# Antibody Fv variants against a PqqD family protein

## Sequences and site

Target, a PqqD family protein from Faecalibacterium prausnitzii: MYRLSQDVIVKQRGGIYFGLNMKTGTTYEMNESQFDIVSFFKNDYHSKDELLTYLTSIYDVTSKEIEAEVDFTLNESVSVGLLIEKIAN

Starting Fv: VH: QVQLVQSGAEVKKPGASVKVSCKASGYISFGQGINWVRQAPGQGLEWMGNILIGKPRTNYNEKFKNRVTMTRDTSTSTVYMELSSLRSEDTAVYYCARPEGTFLVYWGQGTLVTVSS VL: DIVMTQSPDSLAVSLGERATINCKSSQSLYDSYYNKNALTWYQQKPGQPPKLLIYWASTRASGVPDRFSGSGSGTDFTLTISSLQAEDVAVYYCQNVYDRPLTFGGGTKVEIK

The site had two parts. The heavy chain mainly faced helices and loops where acidic E32, D36, D60 and E69 accompanied hydrophobic Y59 and I66. The light chain covered strands bearing R13, F18, L20 and T27.

Binder residues are marked heavy or light, and unmarked residues belong to the target. Numbering is sequential along each chain and follows no antibody scheme. All structures and outcomes were computed, and none was tested by experiment.

## CDR-L1 and the heavy-chain contacts with the helices

The first variant combined heavy R57K, light D31E and light Y34L, and was predicted to bind better than the start. Heavy K57 kept the salt bridge to E32. Light E31 kept the bridge to R13 and, being longer, also reached F18. Light L34 stayed against F18 and T27 but left E29, which now paired with light K36, while light W56 settled against I16 and E29. This became the running best.

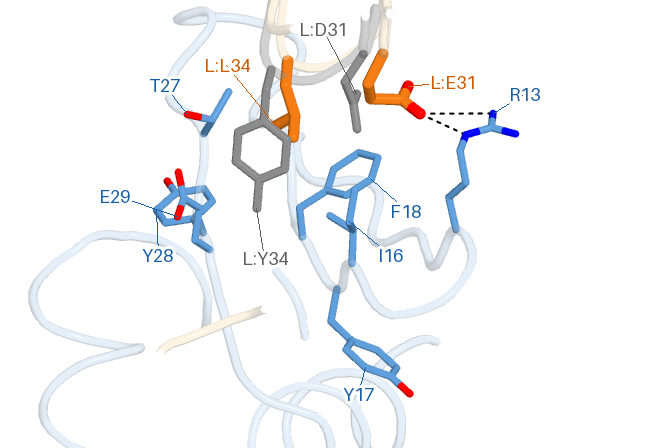
Light Y34L and D31E near R13, F18, T27 and E29, with old side chains gray, new ones orange and target residues blue. Dashes in these pictures mark polar contacts in a single prediction; the description keeps to bonds found in a majority of the models.

With heavy Y27G, heavy F30Y and light Y33F, computed binding went down. Heavy G27 lost the tyrosine's hydrogen bond and packing with E69. Heavy Y30 shifted from S33 and Y59 toward V61, and light F33 no longer reached I9. Any of these losses could have contributed.

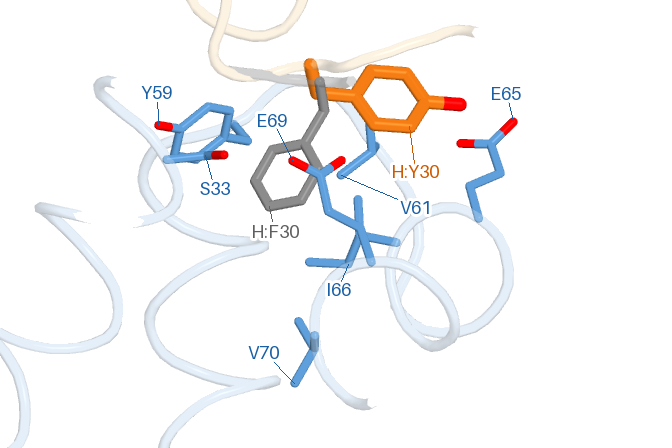
Heavy F30Y among S33, Y59, V61, I66 and E69.

Heavy L52Y, light Y33W and light Y98D gave a variant that was inferior by the score. Heavy Y52 added hydrogen bonds to Y17 and E32, and light D98 formed a salt bridge with R13. These polar gains may not have offset lost packing, since light W33 missed L20 and heavy K57 no longer lay against E32.

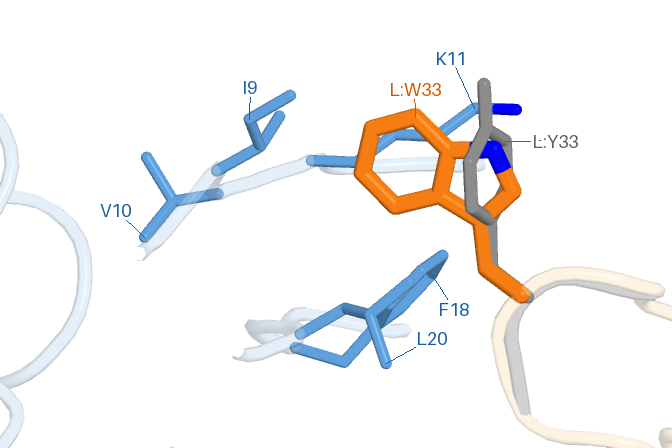
Light Y33W beside I9, K11, F18 and L20.

Pairing heavy K57Y with light L34K made the modelled interaction much weaker. No reliable bound structure emerged. The substitutions removed a positive partner for E32 and put a charge where leucine had met F18, both plausible costs.

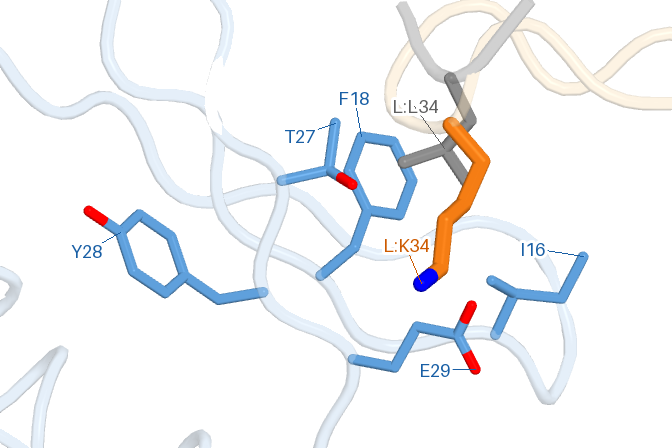
Light L34K, overlaid on the earlier design's pose, near F18, T27 and E29.

Computed binding also fell sharply with heavy G31K, heavy T102D and light R100N, and the Fv could not be placed with confidence. Heavy G31 had sat near S33, perhaps with little room for lysine. Heavy T102 had rested on I16, an unlikely partner for aspartate, and light R100 had hydrogen-bonded to the G14 backbone.

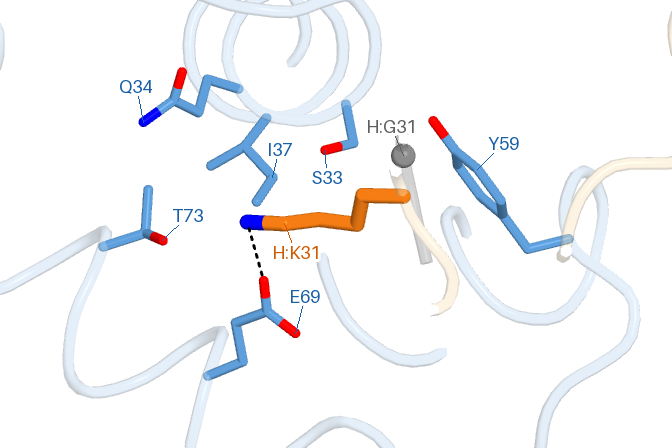
Heavy G31K near S33, Q34, Y59 and E69.

Heavy K57R and light L34Y restored two starting residues, and the variant was predicted to bind worse. Heavy R57 still bridged to E32. Light Y34 regained E29, but light K36 lost its salt bridge there and light W56 left I16. At least one of heavy K57 and light L34 had therefore helped, possibly the leucine by leaving room for its neighbors.

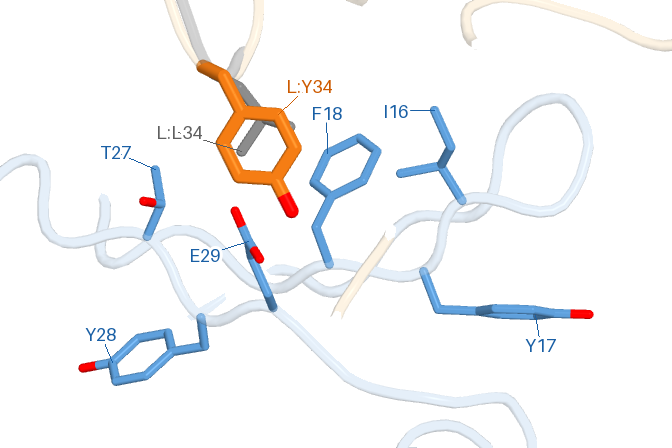
Light L34Y beside I16, F18, T27 and E29.

A variant carrying heavy K57Y and light Y33N was far inferior by the score. Heavy Y57 touched E32 but could not form a salt bridge, and the smaller light N33 lost I9. Both variants containing heavy Y57 thus fared poorly, consistent with E32 preferring a cation, although neither isolated that substitution.

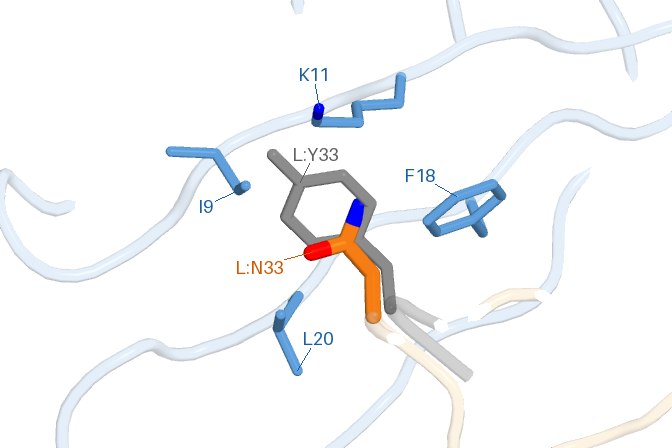
Light Y33N facing I9, K11, F18 and L20.

Heavy S29G with light L34S was predicted to bind much more weakly. Glycine gave up the hydrogen bonds to N31 and E69. Light S34 kept T27 but lost F18, and the bridge from light K36 to E29 disappeared. Serine was probably too small and polar to replace leucine against an aromatic ring.

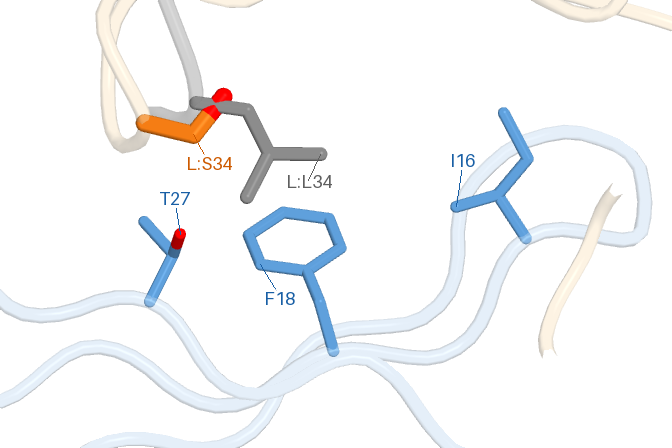
Light L34S near I16, F18 and T27.

## The CDR3 loops around I16 and Y17

Computed binding went up with heavy T102Y, light A38T and light V97P. Where threonine had met only I16, heavy Y102 extended over Y17 and E29 as well and hydrogen-bonded to the Y17 backbone. Light T38 only grazed I16, and light P97 made no lasting contact. Light Y98 gained contacts with G15 and I16, although light E31 left F18, light K36 left E29 and light W56 left I16. The new tyrosine was the likeliest contributor, but was not tested alone. All three substitutions entered the running best.

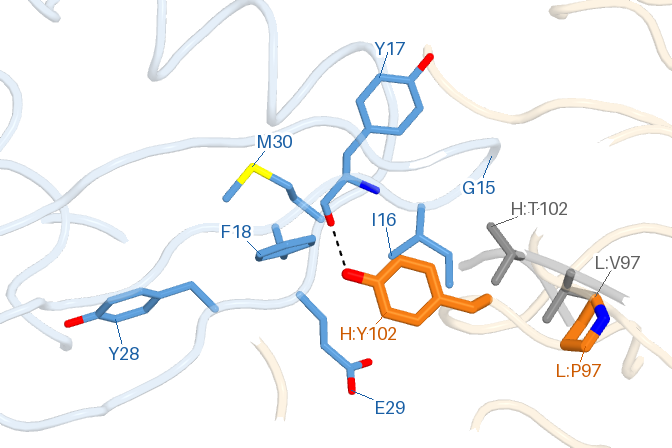
Heavy T102Y and light V97P around G15, I16, Y17 and E29.

## CDR-H1, CDR-H2 and the aromatic contacts with the strands

After heavy S29Y and F30W, the modelled interaction became much weaker. Heavy Y29 lost the serine's hydrogen bonds to N31 and E69. Heavy W30 still lay among S33, Y59 and I66 and hydrogen-bonded to E69, but the backbone of heavy G31 released S33. The added bulk may have displaced the loop.

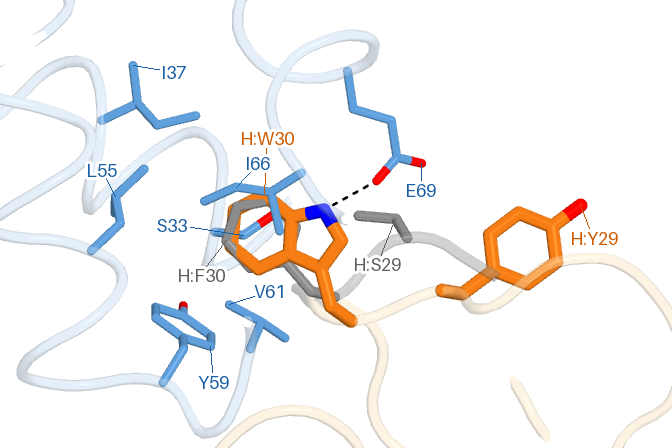
Heavy F30W and S29Y near S33, Y59, I66 and E69.

The combination of heavy P56Y, heavy Y102F and light Y33W was predicted to bind far worse. Heavy Y56 found no stable partner, and light W33 touched the same residues as the tyrosine. Heavy F102, lacking the hydroxyl, lost both the hydrogen bond and the packing with Y17, suggesting that this group anchored the ring. Light Y98 also lost its backbone bond to G15.

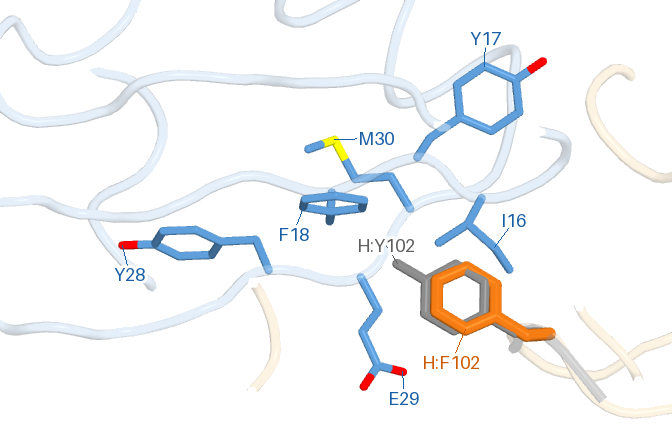
Heavy Y102F beside I16, Y17, E29 and M30.

Heavy G31D, light Y33Q and light Y98K sent computed binding steeply down. Heavy D31 hydrogen-bonded to N31 and S33 but brought a negative charge close to E69. Light Q33 traded I9 for a hydrogen bond to R13, while light K98 lost the tyrosine's hold on that arginine. Charge repulsion and reduced aromatic packing probably outweighed the new bonds.

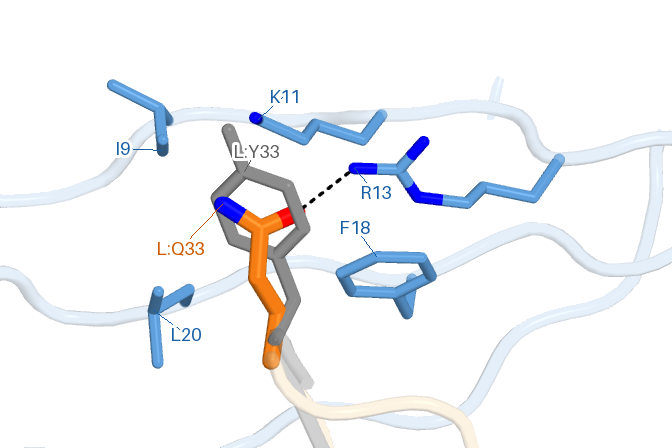
Light Y33Q near I9, K11, R13 and F18.

The variant with heavy F30R, heavy Y102F and light W56H was far inferior by the score. Its binding mode was uncertain, so only the old contacts offered clues. Arginine replaced a ring that had nestled against Y59 and I66, and the hydroxyl of heavy Y102 was again missing. Light W56 had only brushed E29.

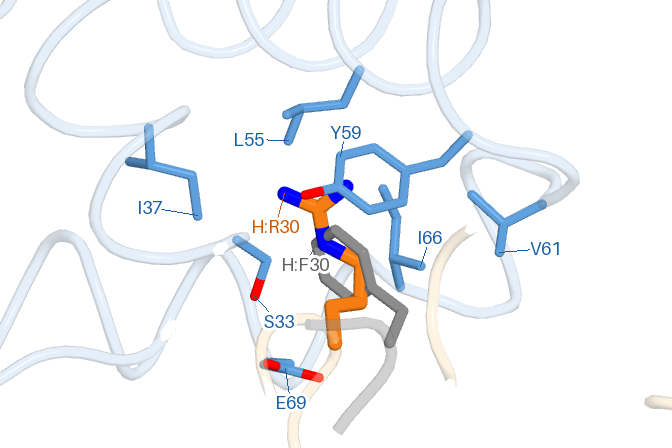
Heavy F30R, overlaid on the earlier design's pose, among L55, Y59, I66 and E69.

With heavy F30A and K57T, the Fv was predicted to bind much more weakly, and again no dependable complex was obtained. Alanine presumably could not fill the space by Y59 and I66, and threonine had no charge to offer E32.

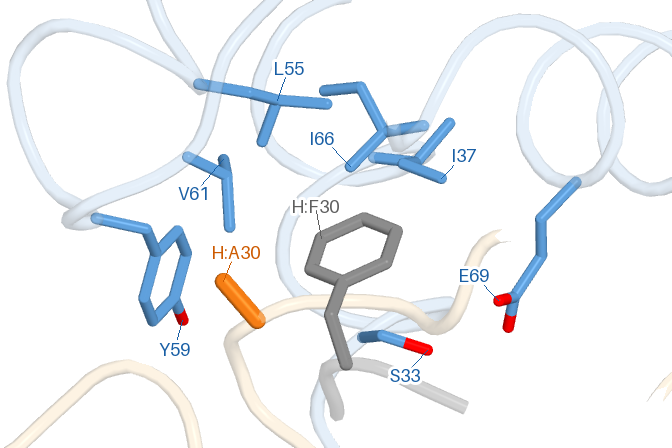
Heavy F30A, overlaid on the earlier design's pose, near S33, Y59 and I66.

Heavy G54Y together with light P97F made the modelled interaction stronger. Heavy Y54 preserved the backbone hydrogen bond to D60 and added packing against V61. Light F97 reached I16, which proline had not engaged. Elsewhere, heavy F30 gained V70, heavy K55 gained I58 and light E31 regained F18, although some contacts lapsed, including that of heavy G31 with S33. Both new rings met hydrophobic side chains, so either could have helped, and both were kept.

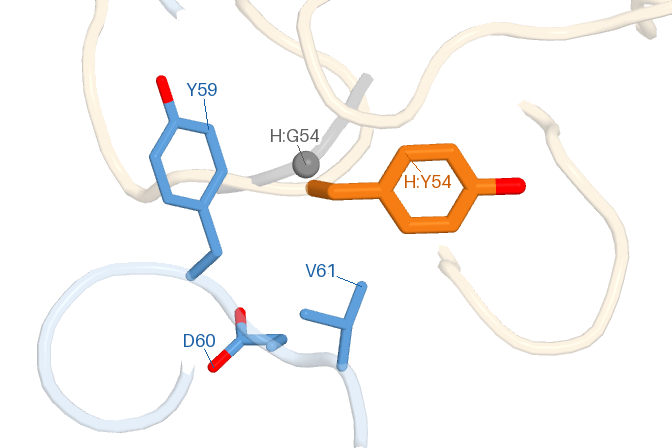
Heavy G54Y beside Y59, D60 and V61.

## The whole interface

That variant was the best overall and was predicted to bind far more tightly than the start. It carried heavy G54Y, R57K and T102Y with light D31E, Y34L, A38T and V97F, and its interface was modelled with confidence.

Final Fv: VH: QVQLVQSGAEVKKPGASVKVSCKASGYISFGQGINWVRQAPGQGLEWMGNILIYKPKTNYNEKFKNRVTMTRDTSTSTVYMELSSLRSEDTAVYYCARPEGYFLVYWGQGTLVTVSS VL: DIVMTQSPDSLAVSLGERATINCKSSQSLYESYLNKNTLTWYQQKPGQPPKLLIYWASTRASGVPDRFSGSGSGTDFTLTISSLQAEDVAVYYCQNFYDRPLTFGGGTKVEIK

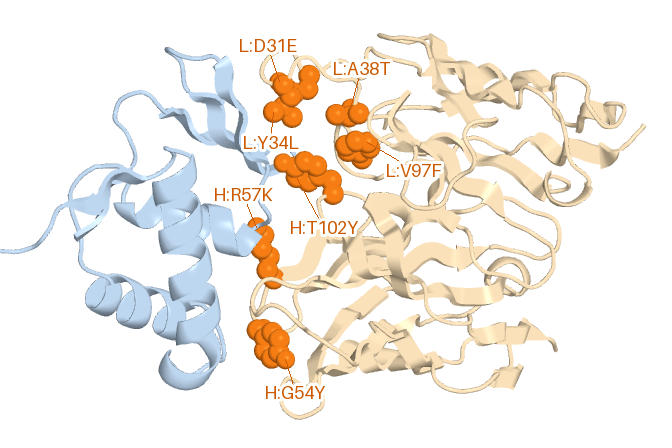
The final complex, with the target pale blue, the binder pale orange and side chains that differ from the start as orange spheres.

Because substitutions came in groups, preferences at single positions remain inferences. On the helical side, the predictions favored phenylalanine at heavy 30 against Y59 and I66, a small hydrogen-bonding serine at heavy 29 and an aromatic ring at heavy 54 over V61. Positive charges at heavy 55, 57 and 72 matched E32, D36 and D60.

On the strands, they favored tyrosine at heavy 102 for both packing and backbone hydrogen bonding, tyrosines at light 33 and 98, a medium-sized hydrophobic residue at light 34, phenylalanine at light 97 against I16 and an acid at light 31 facing R13. They disfavored variants that put charges at heavy 31 or against hydrophobic patches, removed the cation at heavy 57, or replaced heavy S29, heavy F30, heavy Y102 or light Y33.